CutA is a bacterial divalent-cation tolerance protein. The site of interest on it brings together a loop running from H77 to P82, the helix just before that loop, and strands bearing the aromatic Y43 and W45 and the acidic E52 and E54. A stretch from S13 to R20 completes the surface.

Target sequence: MSTDYGVAVTTFSDPETGRRIAEGLLEKRLAACVQTMPIHSAYRWKGAVQREAETMMWIKTRTALYPEVETFIRSMHPYETPEIVWLPIAAGSPDYLKWIGDETKPD

The binder is a nanobody, numbered sequentially along its chain instead of by an antibody scheme.

Starting sequence: EVQLVESGGGLVQPGGSLRLSCAASGRTISGYTMAWFRQAPGQEREFVAGIKGRNDIILYADSVRGRFTNSRDNSKNTLYLQMNSLRAEDTAVYYCAAVEPGPYINILDEKYFDYWGQGTLVTVSS

In silico complex, binder last:
């Protein structure tokens, strides 16, 4: 079982990308909350392991809005194939989940 | 293996227009990630506009959004930059760049681009 809520996740290396995505999602009410955290990524590219410092962004919103969130991020993300994934919230405090619903646009 | 040649630069008055071309040879640029960068005298090279190879999504630097249009014609193997409402601060050498697409290519960052043209000069002056 999962709720009607979840977290969209994306990553990037430049602060301006983060600012534009966060501001746009909140302004359009596609997200109730956008959180960032520094990460270290290791990944395979051109036959070798690459390492980079990046920022991970967690985007709290309703499941029904995820397709619009993905489209918005894809339209402005500078990575060729950015990470944009959905993590459903299986359970959460009712007041917090209700707040996500109240602060995001209707379907 | 990809060779890029820019053309279309020149002298233009403020408010005027120019169209830059980046002709590619050696391989088709269909599916390549491509971008325009520019460098004014004494400045670092900066991103202007780019087009993603896998989905053709176009990004612009804030300083040119609404005035410049980036496009590609695969039948002519050519990338174009239509520059309208030109300003003195647009004066720079404009470079075309290309790279095969990949998941961690940041198109704003020149270090990811493997192929570069020699540049074409745009001067905006009265």
């Amino acid at each position: 079982m999962s709720t009607d809520y979840g977290v969209a996740v994306t990553t990037f290396s430049d602060p301006e990308t983060g600012r534009r995505i966060a501001e746009g999602l909140l302004e359009k009410r596609l997200a109730a909350c956008v959180q960032t955290m520094p990460i270290h990524s290791a990944y395979r590219w051109k036959g070798a392991v690459q390492r980079e410092a990046e920022t991970m962004m967690w985007i709290k919103t309703r499941t029904a809005l995820y397709p619009e969130v993905e489209t918005f991020i894809r339209s402005m993300h500078p990575y060729e194939t950015p990470e944009i994934v959905w993590l459903p919230i299986a359970a959460g405090s009712p007041d917090y989940l209700k707040w996500i619903g109240d602060e995001t646009k209707p379907d | 293996e990809v060779q890029l040649v820019e053309s279309g630069g020149g002298l233009v008055q403020p408010g005027g227009s120019l169209r830059l071309s980046c002709a590619a040879s050696g391989r088709t640029i269909s599916g390549y990630t491509m971008a325009w960068f520019r460098q004014a005298p004494g400045q670092e090279r900066e991103f202007v506009a780019g087009i993603k190879g896998r989905n053709d999504i176009i990004l612009y630097a804030d300083s040119v959004r609404g005035r410049f249009t980036n496009s590609r014609d695969n039948s002519k193997n050519t990338l174009y930059l239509q520059m309208n409402s030109l300003r003195a601060e647009d004066t720079a050498v404009y470079y075309c760049a290309a790279v095969e697409p990949g998941p961690y290519i940041n198109i704003l960052d020149e270090k990811y681009f493997d192929y570069w043209g020699q540049g074409t000069l745009v001067t905006v002056s009265s």

Every structure and outcome here is computed, so any statement about binding is a prediction, not a measurement. Each candidate is built on the best design so far, the parent, and compared with it. The starting design has no reliably predicted pose, so its contacts are unknown.

What does Y112F do, removing a hydroxyl from the binder's CDR3 loop?

Result: The candidate ranks level with the parent, which stays. The pose remains uncertain, and the hydroxyl makes no evident difference.

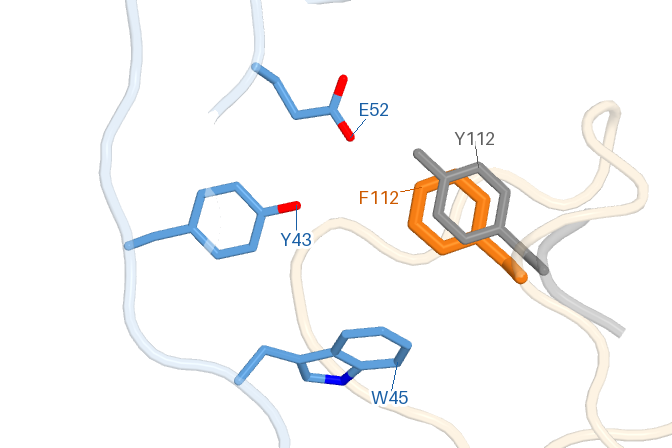
Y112F near target Y43, W45 and E52, with the old side chain gray, the new one orange and target residues blue. Here and below, any dashes link polar atoms that lie close in one sampled model; the discussion ignores those that don't recur across predictions.

How about L108N, which swaps a greasy CDR3 side chain for a polar amide?

Result: It scores about the same and is set aside. No dependable pose emerges.

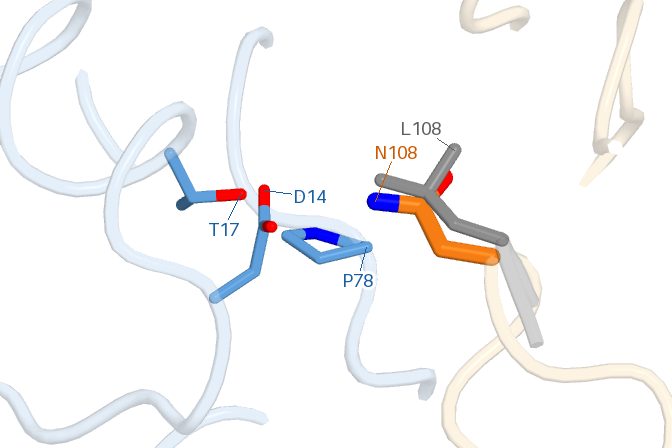
L108N near target D14, T17 and P78.

Next door, what happens when I107S shrinks a hydrophobic residue to a small polar one?

Result: This candidate ranks lower. There is no trustworthy pose to explain why, though losing nonpolar bulk may matter.

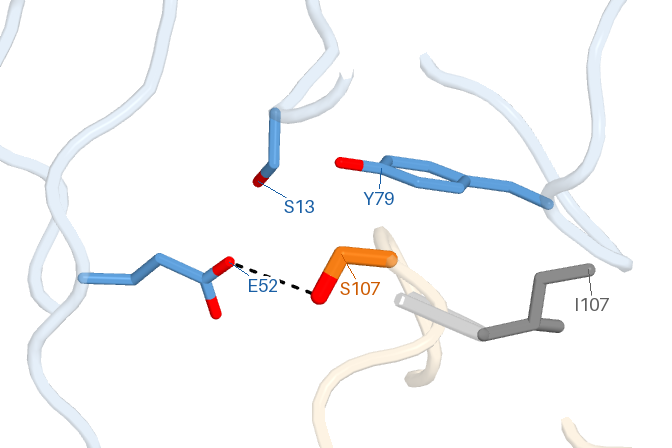
I107S near target S13, E52 and Y79, with the old binder laid onto the new pose.

What comes of L59R/L108A, adding a positive charge in CDR2 while trimming CDR3?

Result: The ranking hardly moves and the pose stays unresolved. Neither substitution is kept.

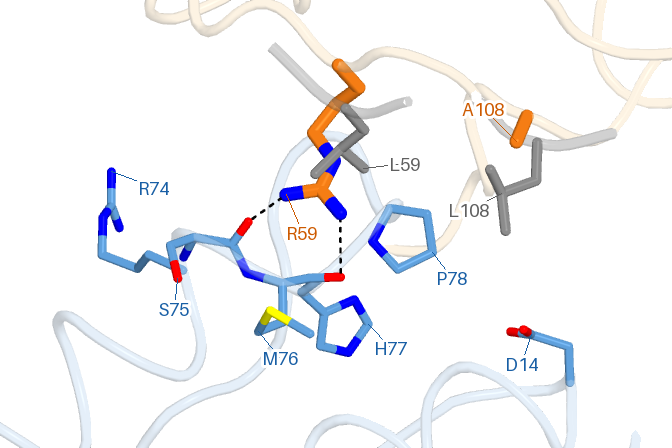
L59R/L108A near target D14 and R74 through P78.

Does R54H matter, replacing a long, charged CDR2 side chain with a compact ring?

Result: By the model, the candidate is about as likely to bind as the parent, and its placement is still uncertain. The arginine stays.

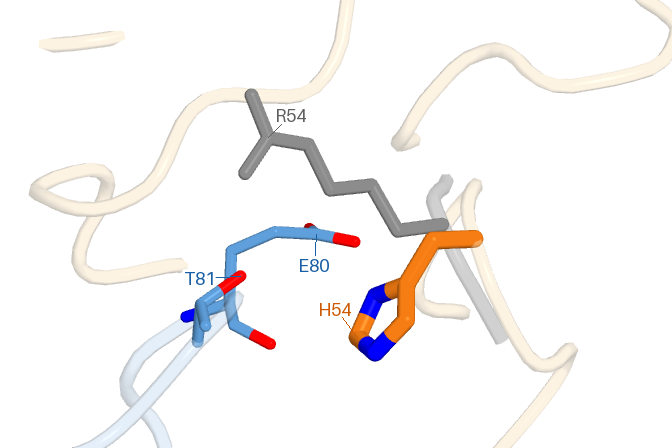
R54H near target E80 and T81.

How does L59R fare alone?

Result: It too ranks alongside the parent, with no settled pose. The earlier pair was therefore probably not hiding a gain cancelled by a loss.

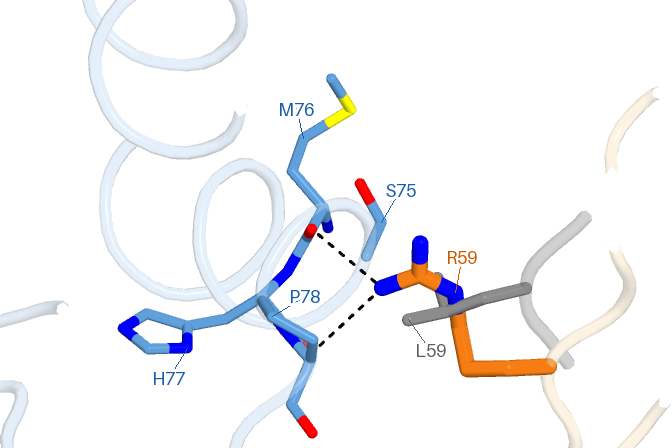
L59R near target S75 through P78.

In CDR1, what is the effect of T33D, which introduces a negative charge?

Result: The candidate scores below the parent. No reliable contacts are available to account for the drop.

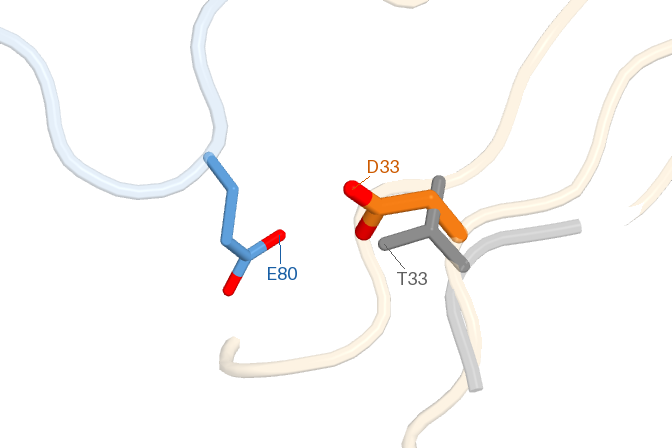
T33D near target E80.

What about L59P, which constrains the CDR2 backbone?

Result: It ranks lower, again without a clear pose. Since arginine is tolerated here, the trouble may be proline's rigidity or its missing backbone NH.

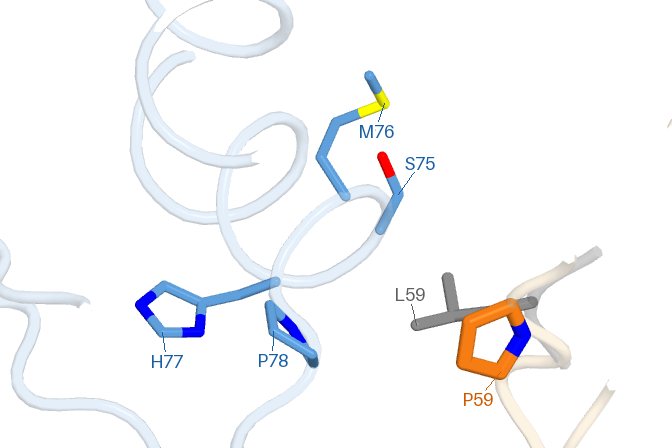
L59P near target S75 through P78.

How does T33S compare, keeping the hydroxyl but dropping a methyl group?

Result: The model rates it less likely to bind. The pose is unresolved, but a hydroxyl alone seems insufficient at this position.

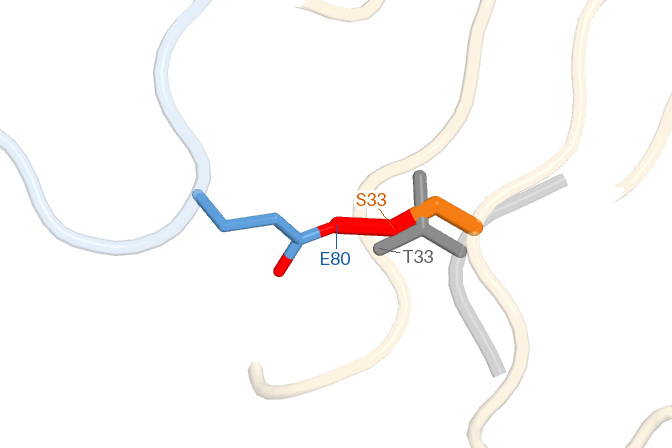
T33S near target E80.

And T33K, with a long, positive side chain?

Result: It scores below the parent and gives no firm pose. With acidic, basic and smaller replacements all falling short, threonine's compact, branched shape may be what counts.

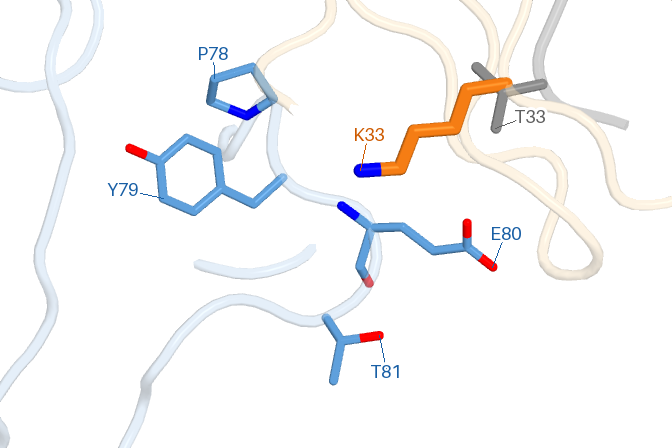
T33K near target P78 through T81.

What happens with I107F, which puts an aromatic ring into CDR3 of the still unplaced parent?

Result: The candidate ranks higher and becomes the parent. A credible pose now appears, with binder F107 resting against target P78 and the two joined by a backbone hydrogen bond. Aromatic rings pack well on proline, which may help hold the backbones together. A need for nonpolar surface would also fit serine's poorer showing.

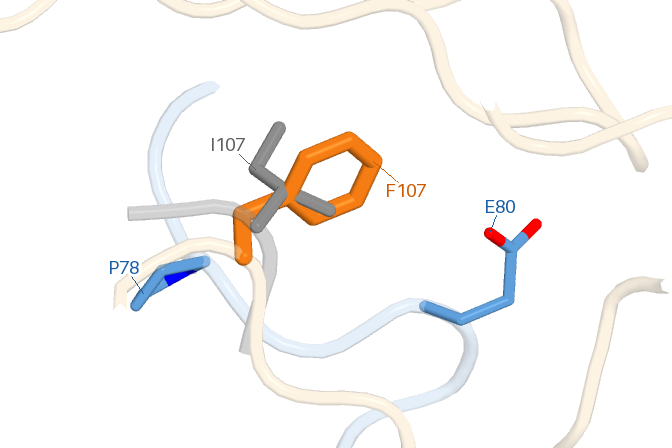
I107F near target P78 and E80.

In this parent, binder Y112 hydrogen-bonds to target Y43 and E52 and lies against W45. What does Y112H do?

Result: It scores roughly level, so it is not adopted. H112 makes no lasting target contact, and binder K111 loses its salt bridge to target E52. Meanwhile binder D62 gains packing on target R20, and binder P103 on target W45. These gains may offset the losses.

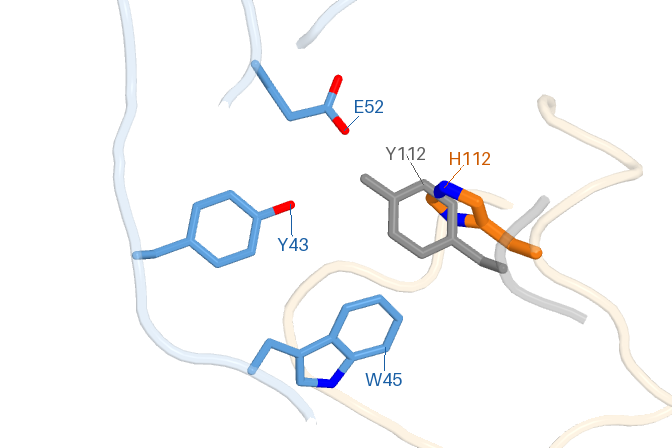
Y112H near target Y43, W45 and E52.

Binder K52, in CDR2, hydrogen-bonds to the backbone of target H77 and Y79 and lies along E80. What follows from K52N?

Result: The candidate ranks far lower, and the pose becomes unreliable. Lysine's long arm can deliver a positive charge to backbone carbonyls, and the short, neutral asparagine probably cannot stand in for it.

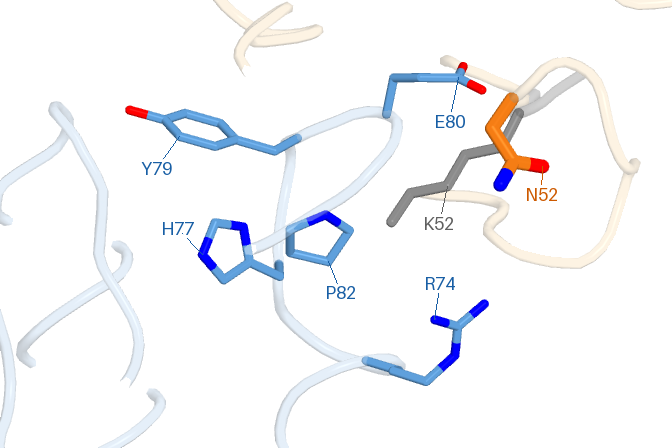
K52N near target R74, H77, Y79, E80 and P82.

Binder F107 packs and hydrogen-bonds with target P78, while binder K111 forms a salt bridge with target E52. How does F107T/K111R fare?

Result: By the model, it is much less likely to bind, and it has no dependable pose. Losing the ring is a plausible cause, given the earlier results at 107 and the charge that arginine preserves. Neither substitution is tested alone, however, so the blame cannot be assigned.

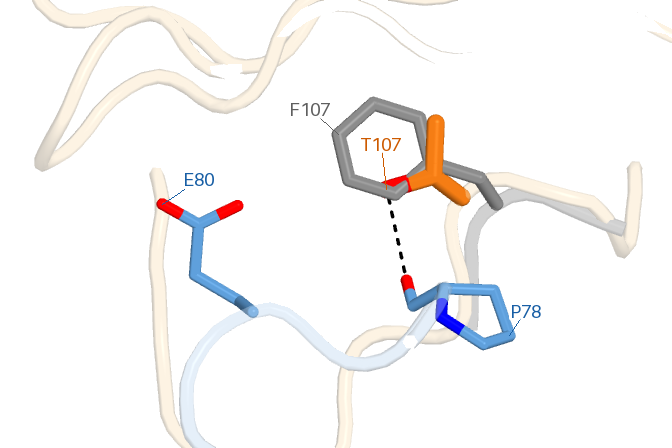
The F107T substitution near target P78 and E80.

Binder N106 hydrogen-bonds to target S13 and sits against Y79. What does N106D change?

Result: It scores below the parent and loses the well-defined pose. Aspartate has nearly the same shape, so the likely problem is its negative charge or the loss of the amide's hydrogen-bond donor.

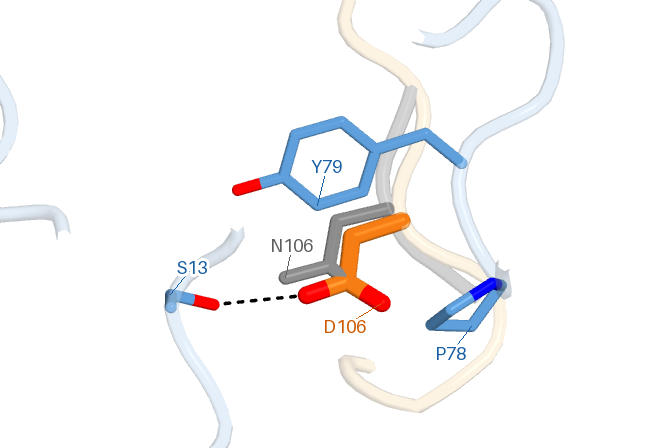
N106D near target S13, P78 and Y79.

Binder G102 only grazes target E80 and T81, while binder Y112 contacts target Y43, W45 and E52. What comes of G102E/Y112H?

Result: The candidate ranks far higher, and both substitutions carry forward. Binder E102 hydrogen-bonds to target W45, and H112 packs against that same tryptophan. Binder P103 now packs on target T81 and forms a backbone hydrogen bond with it, and binder R54 settles against target E80. The salt bridge from binder K111 disappears.

Y112H alone was neutral on the same parent, which points to G102E, either by itself or in cooperation with the histidine. Replacing a flexible glycine may help seat CDR3 against the target's loop.

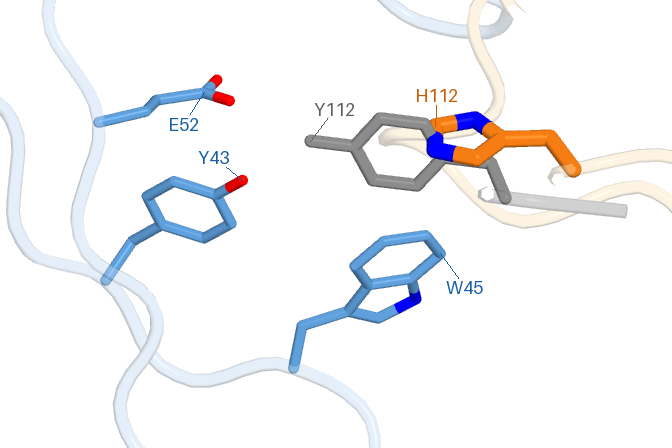
The Y112H substitution near target Y43, W45 and E52.

Binder Y104, also in CDR3, lies against target Y43 and W45. What is the effect of Y104R?

Result: It scores above the parent and replaces it. R104 keeps the packing on both aromatic rings and adds salt bridges to target E52 and E54. Arginine probably suits this spot because its flat, positive head can lie against rings while pairing with nearby acids. Binder E102 loses its hydrogen bond to target W45, so that bond seems unnecessary for a high ranking.

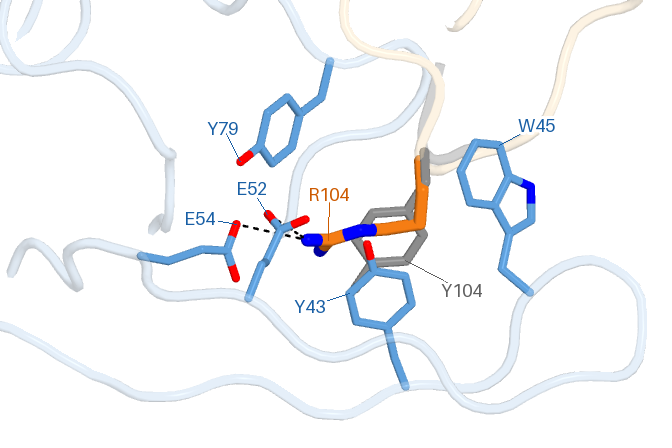
Y104R near target Y43, W45, E52, E54 and Y79.

The best design overall carries G102E/Y104R/I107F/Y112H, all in CDR3. It ranks far above the start, though its predicted interface is only moderately confident.

Final sequence: EVQLVESGGGLVQPGGSLRLSCAASGRTISGYTMAWFRQAPGQEREFVAGIKGRNDIILYADSVRGRFTNSRDNSKNTLYLQMNSLRAEDTAVYYCAAVEPEPRINFLDEKHFDYWGQGTLVTVSS

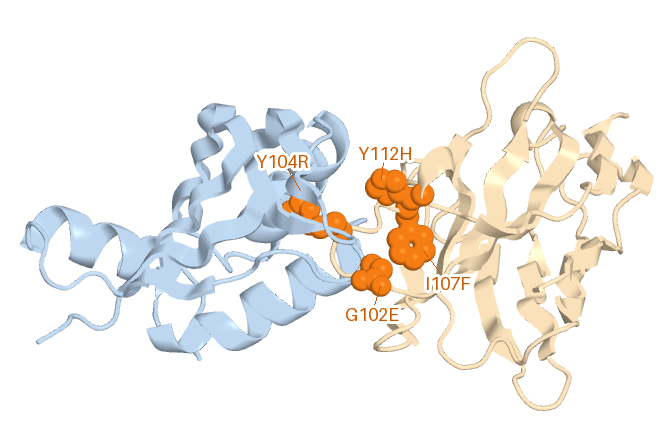
The final complex, with the target pale blue, the binder pale orange and side chains that differ from the start as orange spheres.

So what does CutA want from a binder? The predictions favor a close grip on its H77 to T81 loop. Binder P103, I105 and F107 make backbone hydrogen bonds to target T81, E80 and P78 respectively, and an aromatic ring is preferred at 107. From CDR2, the long, positive K52 reaches the backbone of target R74, H77 and Y79. Target E80 also takes hydrogen bonds from binder T33 and the backbone of binder G53 and R54.

Beside that loop, the predictions favor arginine at binder 104, where it serves both the aromatic and the acidic residues of the target's strands. Glutamate at 102 is favored alongside histidine at 112, both resting on target W45, and the neutral amide at 106 is worth keeping for target S13 and Y79. Binder D62 adds salt bridges to target R19 and R20, though its importance is untested.

The models disfavor shortening binder K52 to asparagine, placing an acid at 106, putting proline at 59, using a small polar residue at 107, or replacing T33 with aspartate, serine or lysine. Binder positions 54 and 108 look more forgiving, but they were only varied before a reliable pose existed.